Side-chain replacements in a minibinder against a Planctomycetia protein

The target is a carboxypeptidase regulatory-like domain-containing protein from Planctomycetia.

Target sequence: MRIPKSLLLLTTVLLCGCGSDYTPQAEIFKTVSASGVLTFKGKPLSGFIVTLHPTGEQRTASGTTDAEGRFTLGTNAPGDGAVAGNHKVSVIWQPPEDDGLGSTVEDPKKMPKPPLEIPAKYASPDTSGITLEIPESGSSELKLDLN

Starting binder sequence: SIRRLERRWDRYYRQIERYMKKYPKPLKPYRRALQPLPKNVDEEQIRIYLREIKQLYLRIMVKLKAAQ

Backbone model:
């Protein structure tokens, strides 16, 4: 039997003239549709980055919430979804001036504050206490209710 | 333009390096997450890496603010 018809592993092809100096291209992961709504104490959180961290060695999925707290996750490209399976969740406010060359803050105490603050524990997958399972069929009704 | 995206990536990378030197104890768990930009990346790939390093930067900022 040759190669499976519908399962193709992305193999980095090294066109080598001198050896192993090439850096492999970023791996492309199979994703499924993933979108939902983010709230804090019943109120939509707008302008927050929702990130799903898979339990395996796969790329995270992320998306920024709109005015109604809706998010659409992307892994390889914006909006293309998340890998299926179990994920830990983190939620971080995205400051509005993040483009251009001067978008970093040198003093952490001078970082702009969000209009609605949430507990700092939500900023890390290891401290948020939130998990999501993404079904292989995808989901458009993910609910993230923070307290 | 790839060069503009690379400069944005580098700005996050350098700022994270400065934080790790200034605040080594609270940021010790984050050291392995800071990875160099692979060479010969195309525009779609560098947008992935830029998103990832920006999220690392923001996580570090929340961590440092909470340590006060």
């Amino acid at each position: 039997m040759r190669i499976p018809k519908s399962l193709l592993l992305l193999t980095t092809v090294l066109l080598c003239g001198c050896g192993s100096d090439y850096t492999p291209q970023a791996e492309i992961f199979k994703t499924v549709s993933a979108s939902g709504v983010l709230t804090f104490k019943g109120k939509p959180l707008s302008g927050f980055i929702v990130t799903l961290h898979p339990t395996g060695e796969q790329r995270t999925a992320s998306g920024t919430t709109d005015a109604e707290g809706r998010f659409t996750l992307g892994t390889n490209a914006p909006g293309d979804g998340a890998v299926a399976g179990n994920h830990k969740v983190s939620v971080i406010w995205q400051p509005p001036e993040d483009d251009g060359l001067g978008s970093t803050v040198e003093d952490p105490k001078k970082m702009p504050k969000p209009p609605l603050e949430i507990p700092a524990k939500y900023a890390s997958p290891d401290t948020s206490g939130i998990t999501l399972e993404i079904p292989e069929s995808g989901s458009s009704e993910l609910k993230l209710d923070l307290n | 333009s790839i060069r503009r995206l690379e400069r944005r990536w580098d700005r996050y990378y350098r700022q994270i390096e400065r934080y790790m030197k200034k605040y080594p104890k609270p940021l010790k768990p984050y050291r392995r997450a800071l990875q160099p930009l692979p060479k010969n990346v195309d525009e779609e790939q560098i947008r992935i890496y830029l998103r990832e390093i920006k999220q690392l930067y923001l996580r570090i900022m929340v961590k440092l603010k909470a340590a006060q």

All structures and binding effects described here are computed predictions, not laboratory measurements.

1. The first mutant is L58A+A66M, both in binder helix 3. L58 rests against the target's I92 and P95, while A66 only grazes its A120. We would expect weaker binding than with the starting sequence, which remains the working design. A58 still reaches I92 but not P95, and M66 adds nothing. The smaller alanine probably leaves a hydrophobic patch underfilled, although neither replacement is tested alone.

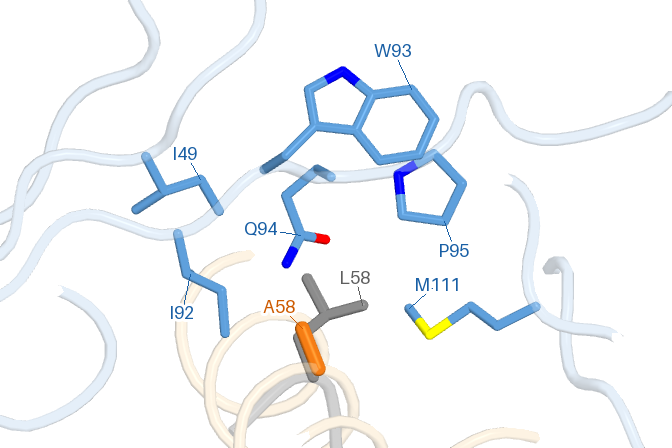
L58A near the target's I92 and P95, with the old side chain gray, the new one orange and target residues blue. Each close-up shows one of several predicted models, with close polar atoms joined by dashes; the discussion ignores those that don't recur across predictions.

2. In R8Q+Q45W, the original R8 of helix 1 skims the target's D99–L101 loop, and Q45 of helix 3 lies against its Q25 and A26. Set against the working design, this mutant is a weaker predicted binder. Q8 hydrogen-bonds to the backbone of target G100, and W45 extends to target R59, which loses its salt bridge with binder E52. The bulky indole may be crowding that arginine.

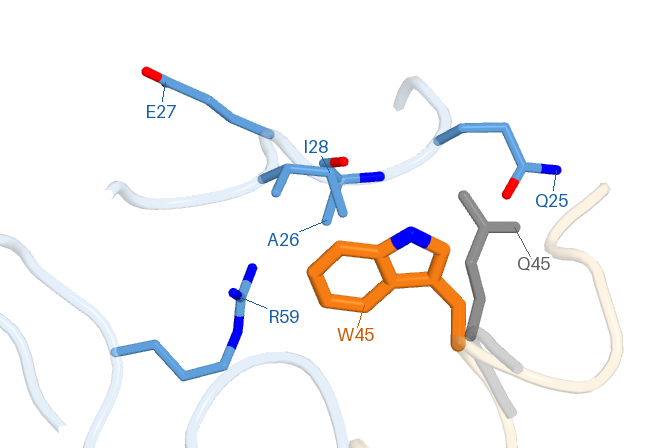
Q45W beside the target's Q25, A26 and R59.

3. I48G+R51Q+L64V alters helix 3, where I48 contacts the target's R59 and N76, R51 hydrogen-bonds to the backbone of its T75, and L64 meets its P108. Predicted affinity falls sharply. No reliable bound arrangement emerges, so there are no new contacts to interpret. Trimming hydrophobic side chains at both ends of the binding face is a plausible cause, but the replacements cannot be separated.

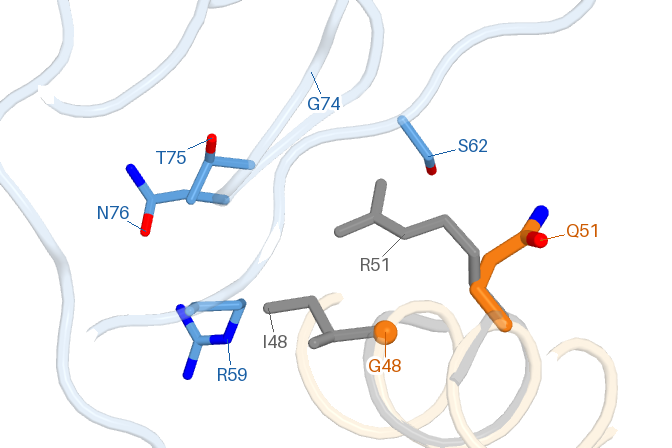
R51Q and I48G near the target's R59, T75 and N76, with the mutant overlaid on the earlier pose.

4. E44G+K65Q replaces two helix 3 residues: E44, which has no lasting target contact, and K65, which brushes the target's K113 and E117. Modelled association is favored over the working design, and both replacements are carried forward. G44 remains out of contact, whereas Q65 lies against target P108 and hydrogen-bonds to its backbone. That bond is the likelier source of the gain, since a neutral amide suits an exposed backbone near lysines, though G44 could contribute indirectly.

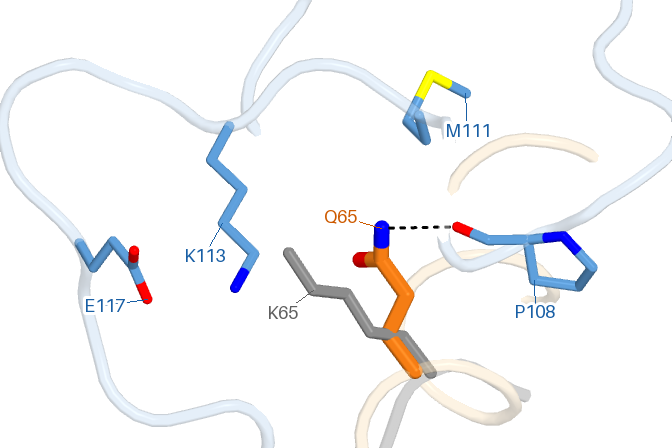
K65Q among the target's P108, M111, K113 and E117.

5. L58I+V62I concerns the middle of helix 3, with L58 on the target's I92 and P95 and V62 on its A120 and A123. The predicted verdict is a greatly impaired binder. I58 keeps the leucine's partners and adds target M111, but I62 only grazes I92 and A123, and binder residues 45, 48 and 51 lose contacts farther away. Hydrophobicity alone seems insufficient here; isoleucine's shape may seat the helix differently.

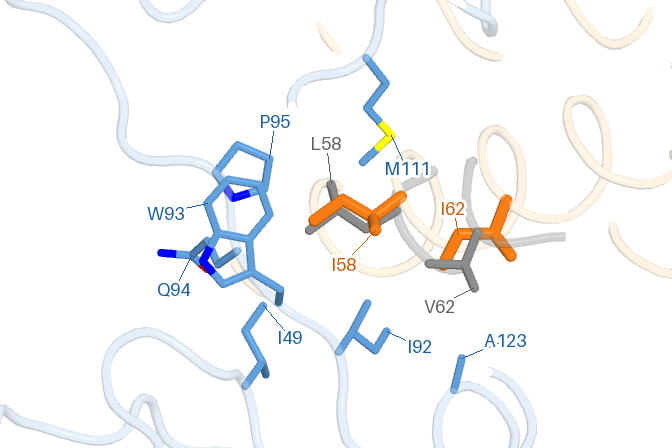
L58I and V62I near the target's I92, P95, M111 and A123.

6. In K54G+R59V, again in helix 3, the original K54 hydrogen-bonds to target Q94 and forms a salt bridge with E97, while binder R59 lies across the target's I92, A123 and S124. We would expect much weaker binding than with the working design. G54 has no stable partner, V59 retains only I92, and the binder shifts. The loss of long side chains, perhaps compounded by glycine loosening the helix, probably explains the result.

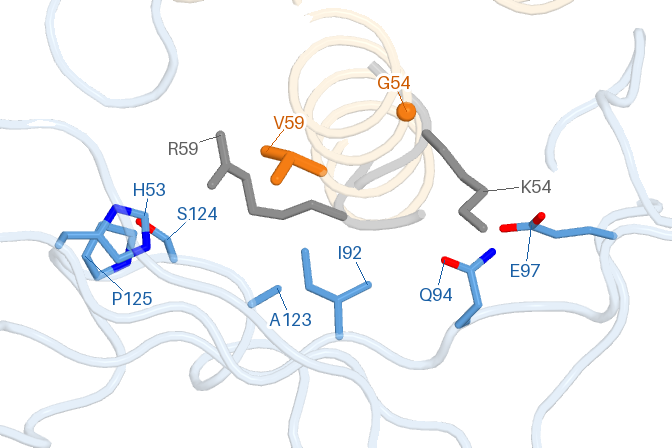
R59V and K54G facing the target's I92, Q94, E97 and A123.

7. R51H+V62F exchanges the binder arginine that hydrogen-bonds to the backbone of target T60 and G74, and the valine that meets A120 and A123. Relative to the working design, the mutant is a far weaker binder in the prediction. H51 makes only glancing contacts, F62 reaches the target's W93 and M111, and the pose moves. The phenyl ring finds hydrophobic partners, so the lost hydrogen bonds at position 51 are a reasonable, unproven suspect.

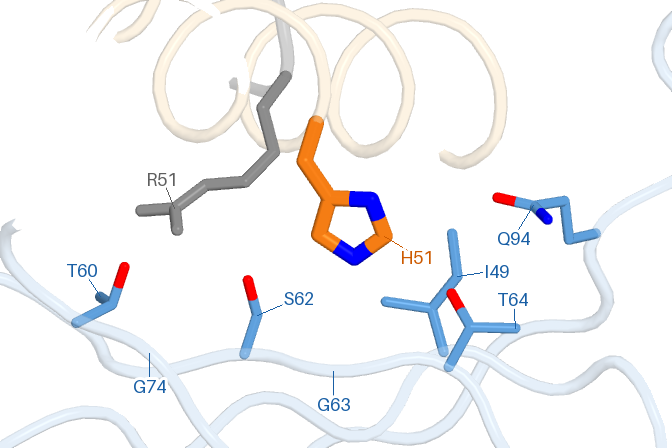
R51H near the target's T60, S62 and G74.

8. R8L+Q15I falls in helix 1, where R8 now touches the target's L101 and Q15 its T104 and E106. As a result of these replacements, computed affinity decreases. L8 loses touch with the target, I15 keeps the glutamine's neighbors, and binder Y19 moves its hydrogen bond from the backbone of target V105 to that of E106. This acidic, polar loop may offer little reward for aliphatic side chains at these positions.

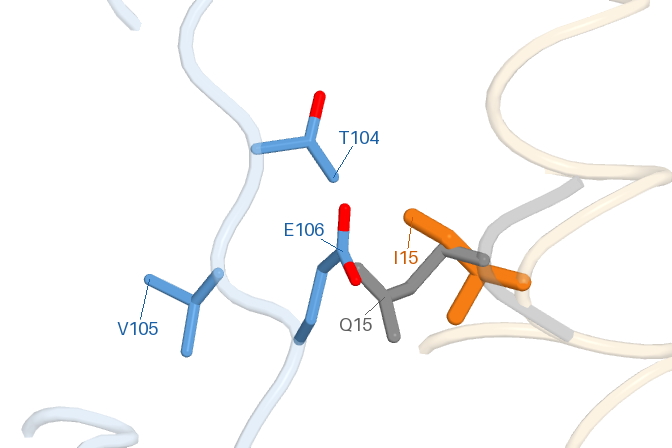
Q15I beside the target's T104, V105 and E106.

9. Y12T+M61W involves Y12 of helix 1, which leans on target T104, and M61 of helix 3, which contacts P108 and M111. Predicted association is strongly disfavored relative to the working design. T12 no longer reaches the target, and W61 merely keeps the methionine's partners, while the salt bridge from binder R18 to target E106 disappears. Threonine is probably too short, and the rigid indole may fit less well than flexible methionine.

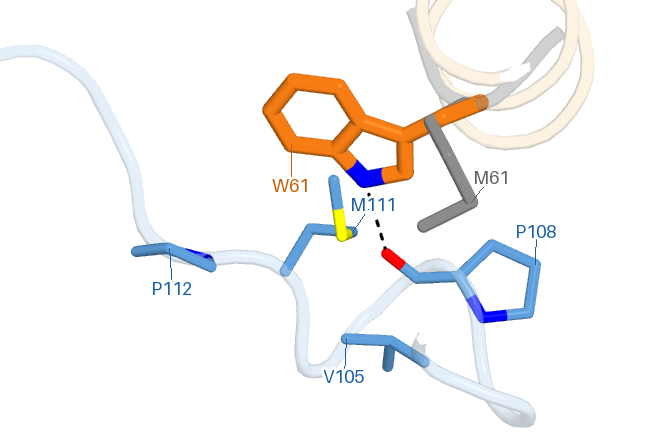
M61W among the target's V105, P108, M111 and P112.

10. In R11L+R51F, the original R11 of helix 1 lightly touches the target's L101, G102 and T104, and R51 bonds to the backbone of its T60 and G74. The computed verdict is a severely impaired binder. L11 only skims T104, while F51 spreads over the target's G74–P78 loop in a shifted pose. Phenylalanine cannot supply the arginine's hydrogen bonds, and its new contacts may come at the cost of displacing the helix.

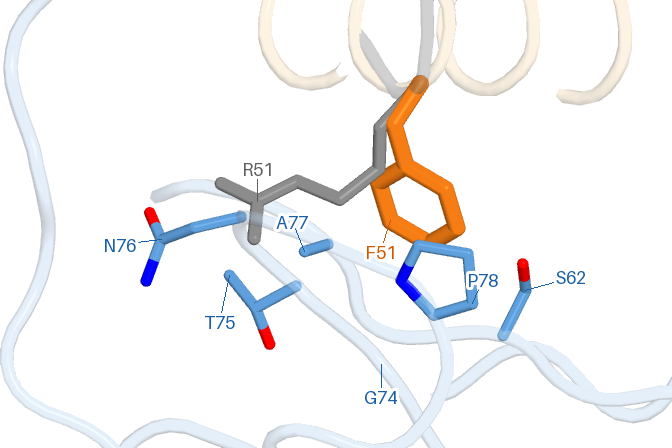
R51F by the target's G74–P78 loop, with the earlier binder overlaid on the new pose.

11. R11Y+M61W+Q65Y replaces the loosely engaged R11, the M61 that meets target P108 and M111, and the Q65 that bonds to the P108 backbone. We would expect binding far below that of the working design. Y11 hydrogen-bonds to the backbone of target G102, but W61 and Y65 both leave P108, reaching P112 and K113 respectively as the binder moves. Binder Y57 also loses its bond to target V105. Together, the large rings seem to pry the binder away from P108.

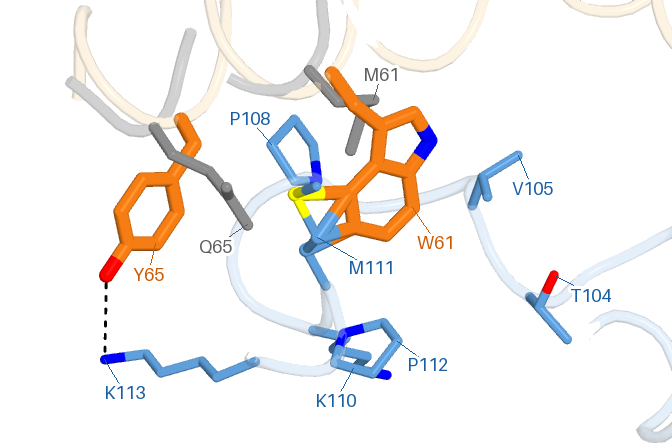
M61W and Q65Y near the target's P108, M111, P112 and K113.

12. R18W+Y23G acts on helix 1 and the following loop, where R18 forms a salt bridge with target E106 and Y23 contacts P108. Against the working design, this mutant is predicted to be a much weaker binder. Neither new residue holds a target contact, and the pose changes. Losing a charge pair and an aromatic contact with proline together probably frees this end of the helix.

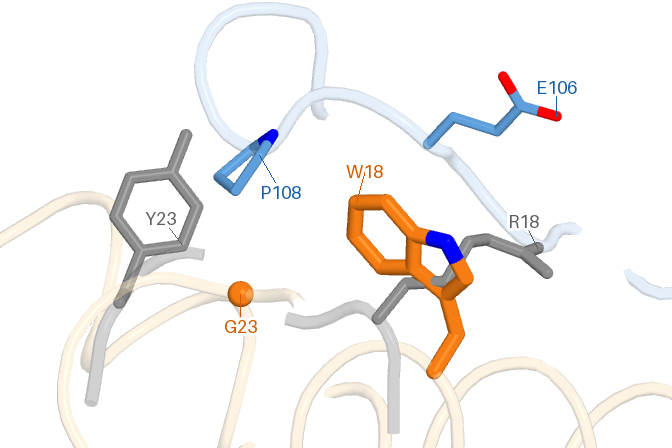
R18W and Y23G near the target's E106 and P108.

13. P38V+Q45L+Q68A changes P38, a loop residue without a steady partner, Q45, which rests on target A26, and the terminal Q68, which just reaches K109. Predicted affinity holds, and the working design is retained. V38 stays out of contact, while L45 and A68 touch the target only lightly. These peripheral side chains appear to contribute little in this pose.

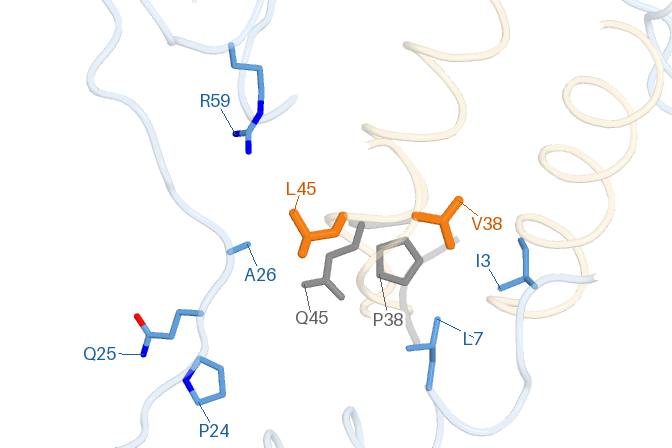
Q45L and P38V near the target's P24, Q25, A26 and R59.

14. L58Q+L64A replaces the helix 3 leucines that meet the target's I92 and P95, and its P108, respectively. Modelled association is heavily disfavored compared with the working design. The mutant has no dependable placement on the target. A polar amide probably suits the I92 patch poorly, and alanine offers P108 little surface. Every mutant so far that alters either leucine has fared worse, though always with other replacements present.

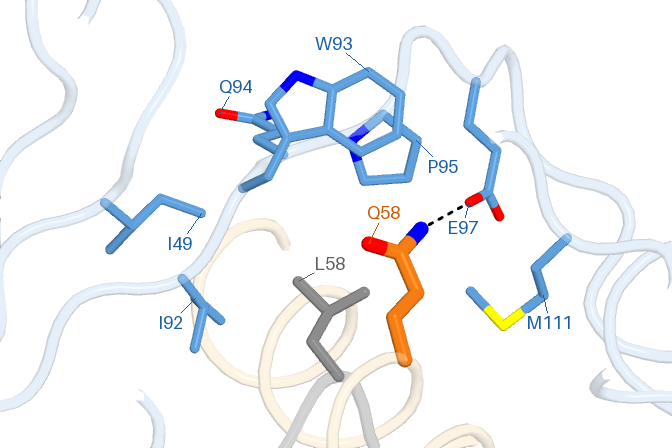
L58Q among the target's I49, I92, P95 and M111.

15. In Q45K+R51E, the original Q45 contacts target A26, and R51 donates hydrogen bonds to the backbone of T60 and G74. The prediction here is an impaired binder. K45 scarcely meets A26, and E51 only brushes the target's I49 and S62. A carboxylate cannot donate to backbone carbonyls, which may account for the loss, although a lysine near target R59 could also be unfavorable.

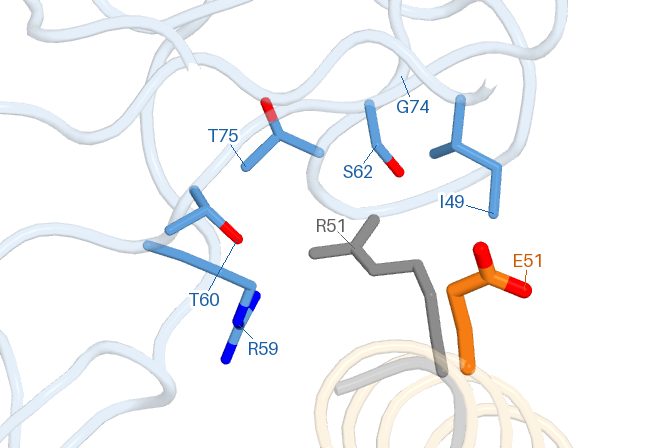
R51E near the target's I49, T60, S62 and G74.

16. I48M+R51Q replaces I48, which lies against target R59, along with the same backbone-bonded R51. We would expect stronger binding than with the working design, and this mutant takes its place. M48 settles along the target's G74, T75, A77 and P78, while Q51 contacts I49 and hydrogen-bonds to S62. Flexible methionine seems to follow the loop, with glutamine supplying a compact polar partner beside it. R51Q also appeared in the much weaker third mutant, so its value probably depends on the accompanying residues.

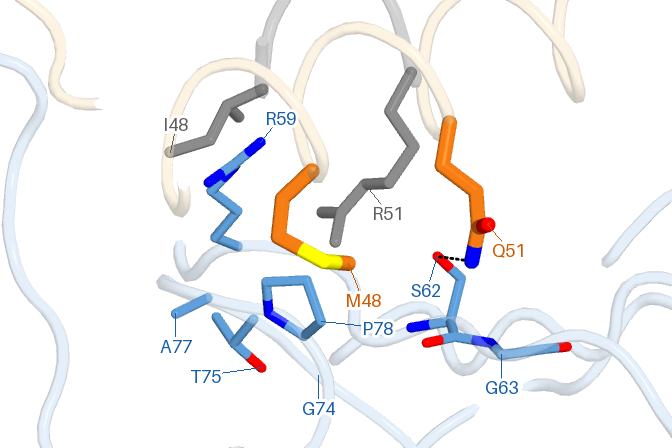
I48M and R51Q by the target's S62 and G74–P78 loop.

17. Q35R+K39Q+V62Y combines two loop positions, the unengaged Q35 and the K39 that touches target P24, with V62, now against I92 and A123. Compared with the working design, the mutant is a stronger predicted binder, and all three replacements are kept. R35 only grazes target E57. Q39 forms backbone-to-backbone hydrogen bonds with the target's P24 and A26 and also bonds to Q25. Y62 fits among I92, W93, M111 and P112, hydrogen-bonding to the P112 backbone. Either site could drive the gain. The earlier F62 lacked this hydroxyl, but it also came with R51H, which clouds the comparison.

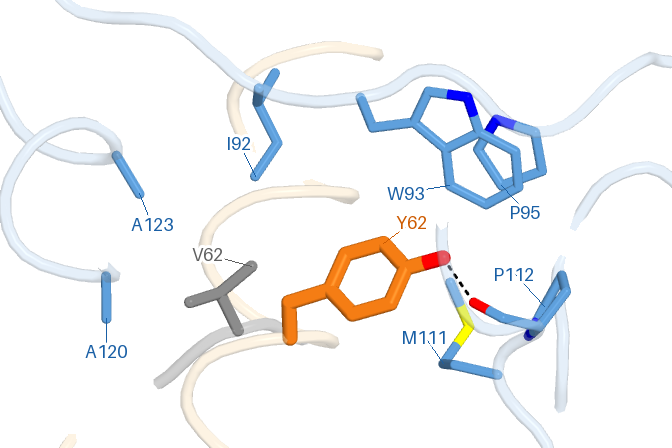
V62Y among the target's I92, W93, M111 and P112.

18. Q65L+Q68W alters the binder's C-terminal end, where Q65 hydrogen-bonds to the backbone of target P108 and M111, and Q68 contacts K109. With these replacements, predicted affinity decreases. L65 touches P108 and K109, and W68 stays on K109, but the bonds from position 65 are gone. As with Y65, nonpolar contact seems a poor substitute for the glutamine's amide.

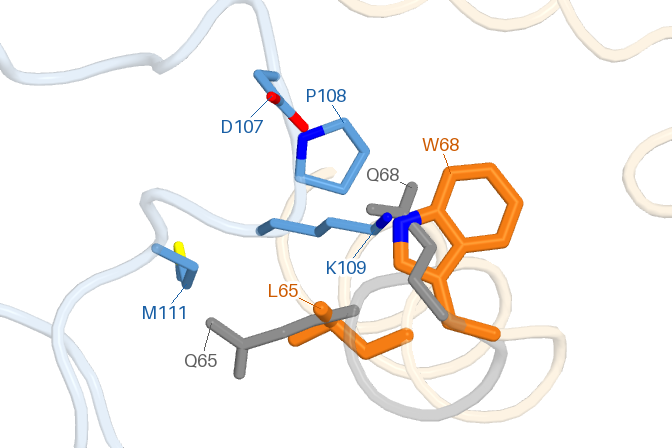
Q65L and Q68W near the target's P108, K109 and M111.

The best design overall is mutant 17, carrying Q35R+K39Q+E44G+I48M+R51Q+V62Y+K65Q. It is predicted to bind far better than the starting binder, with a confidently modelled interface.

Final binder sequence: SIRRLERRWDRYYRQIERYMKKYPKPLKPYRRALRPLPQNVDEGQIRMYLQEIKQLYLRIMYKLQAAQ

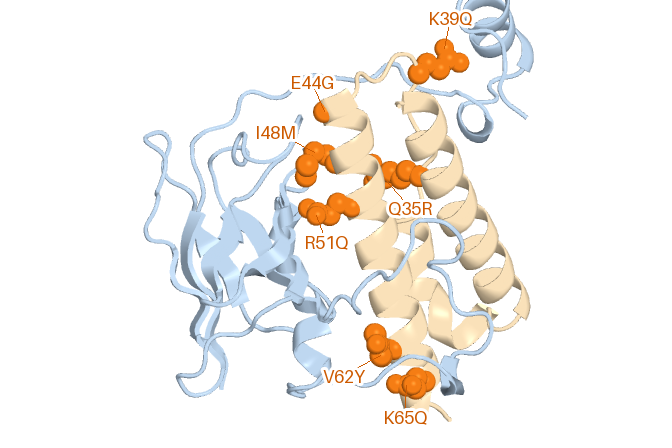
The final complex, with the target pale blue, the binder pale orange and side chains that differ from the start as orange spheres.

The predictions favor a binder whose helix 3 covers the target's hydrophobic surface around I92, P95, P108 and M111, with leucine at 58 and 64, methionine at 61 and tyrosine at 62. Polar residues flank this core: binder Q65 bonds to the target's backbone, K54 engages its Q94 and E97, and binder R59 reaches across I92 to A123. At the other end, the predictions favor M48 along the target's G74–P78 loop, paired with Q51 at its S62 and T64, and the binder's loop residue Q39 against the target's P24–A26. Helix 1 follows the target's E97–P108 stretch using tyrosines at 12 and 19 and arginines at 8, 11 and 18, the last paired with E106.

The predictions disfavor shrinking or reshaping the core leucines, tryptophan at 61, rings or negative charge at 51, loss of the amide at 65, and stripping the charge from 18 or 54. Since the replacements always came in combination, these preferences are inferences, best supported where several mutants agree.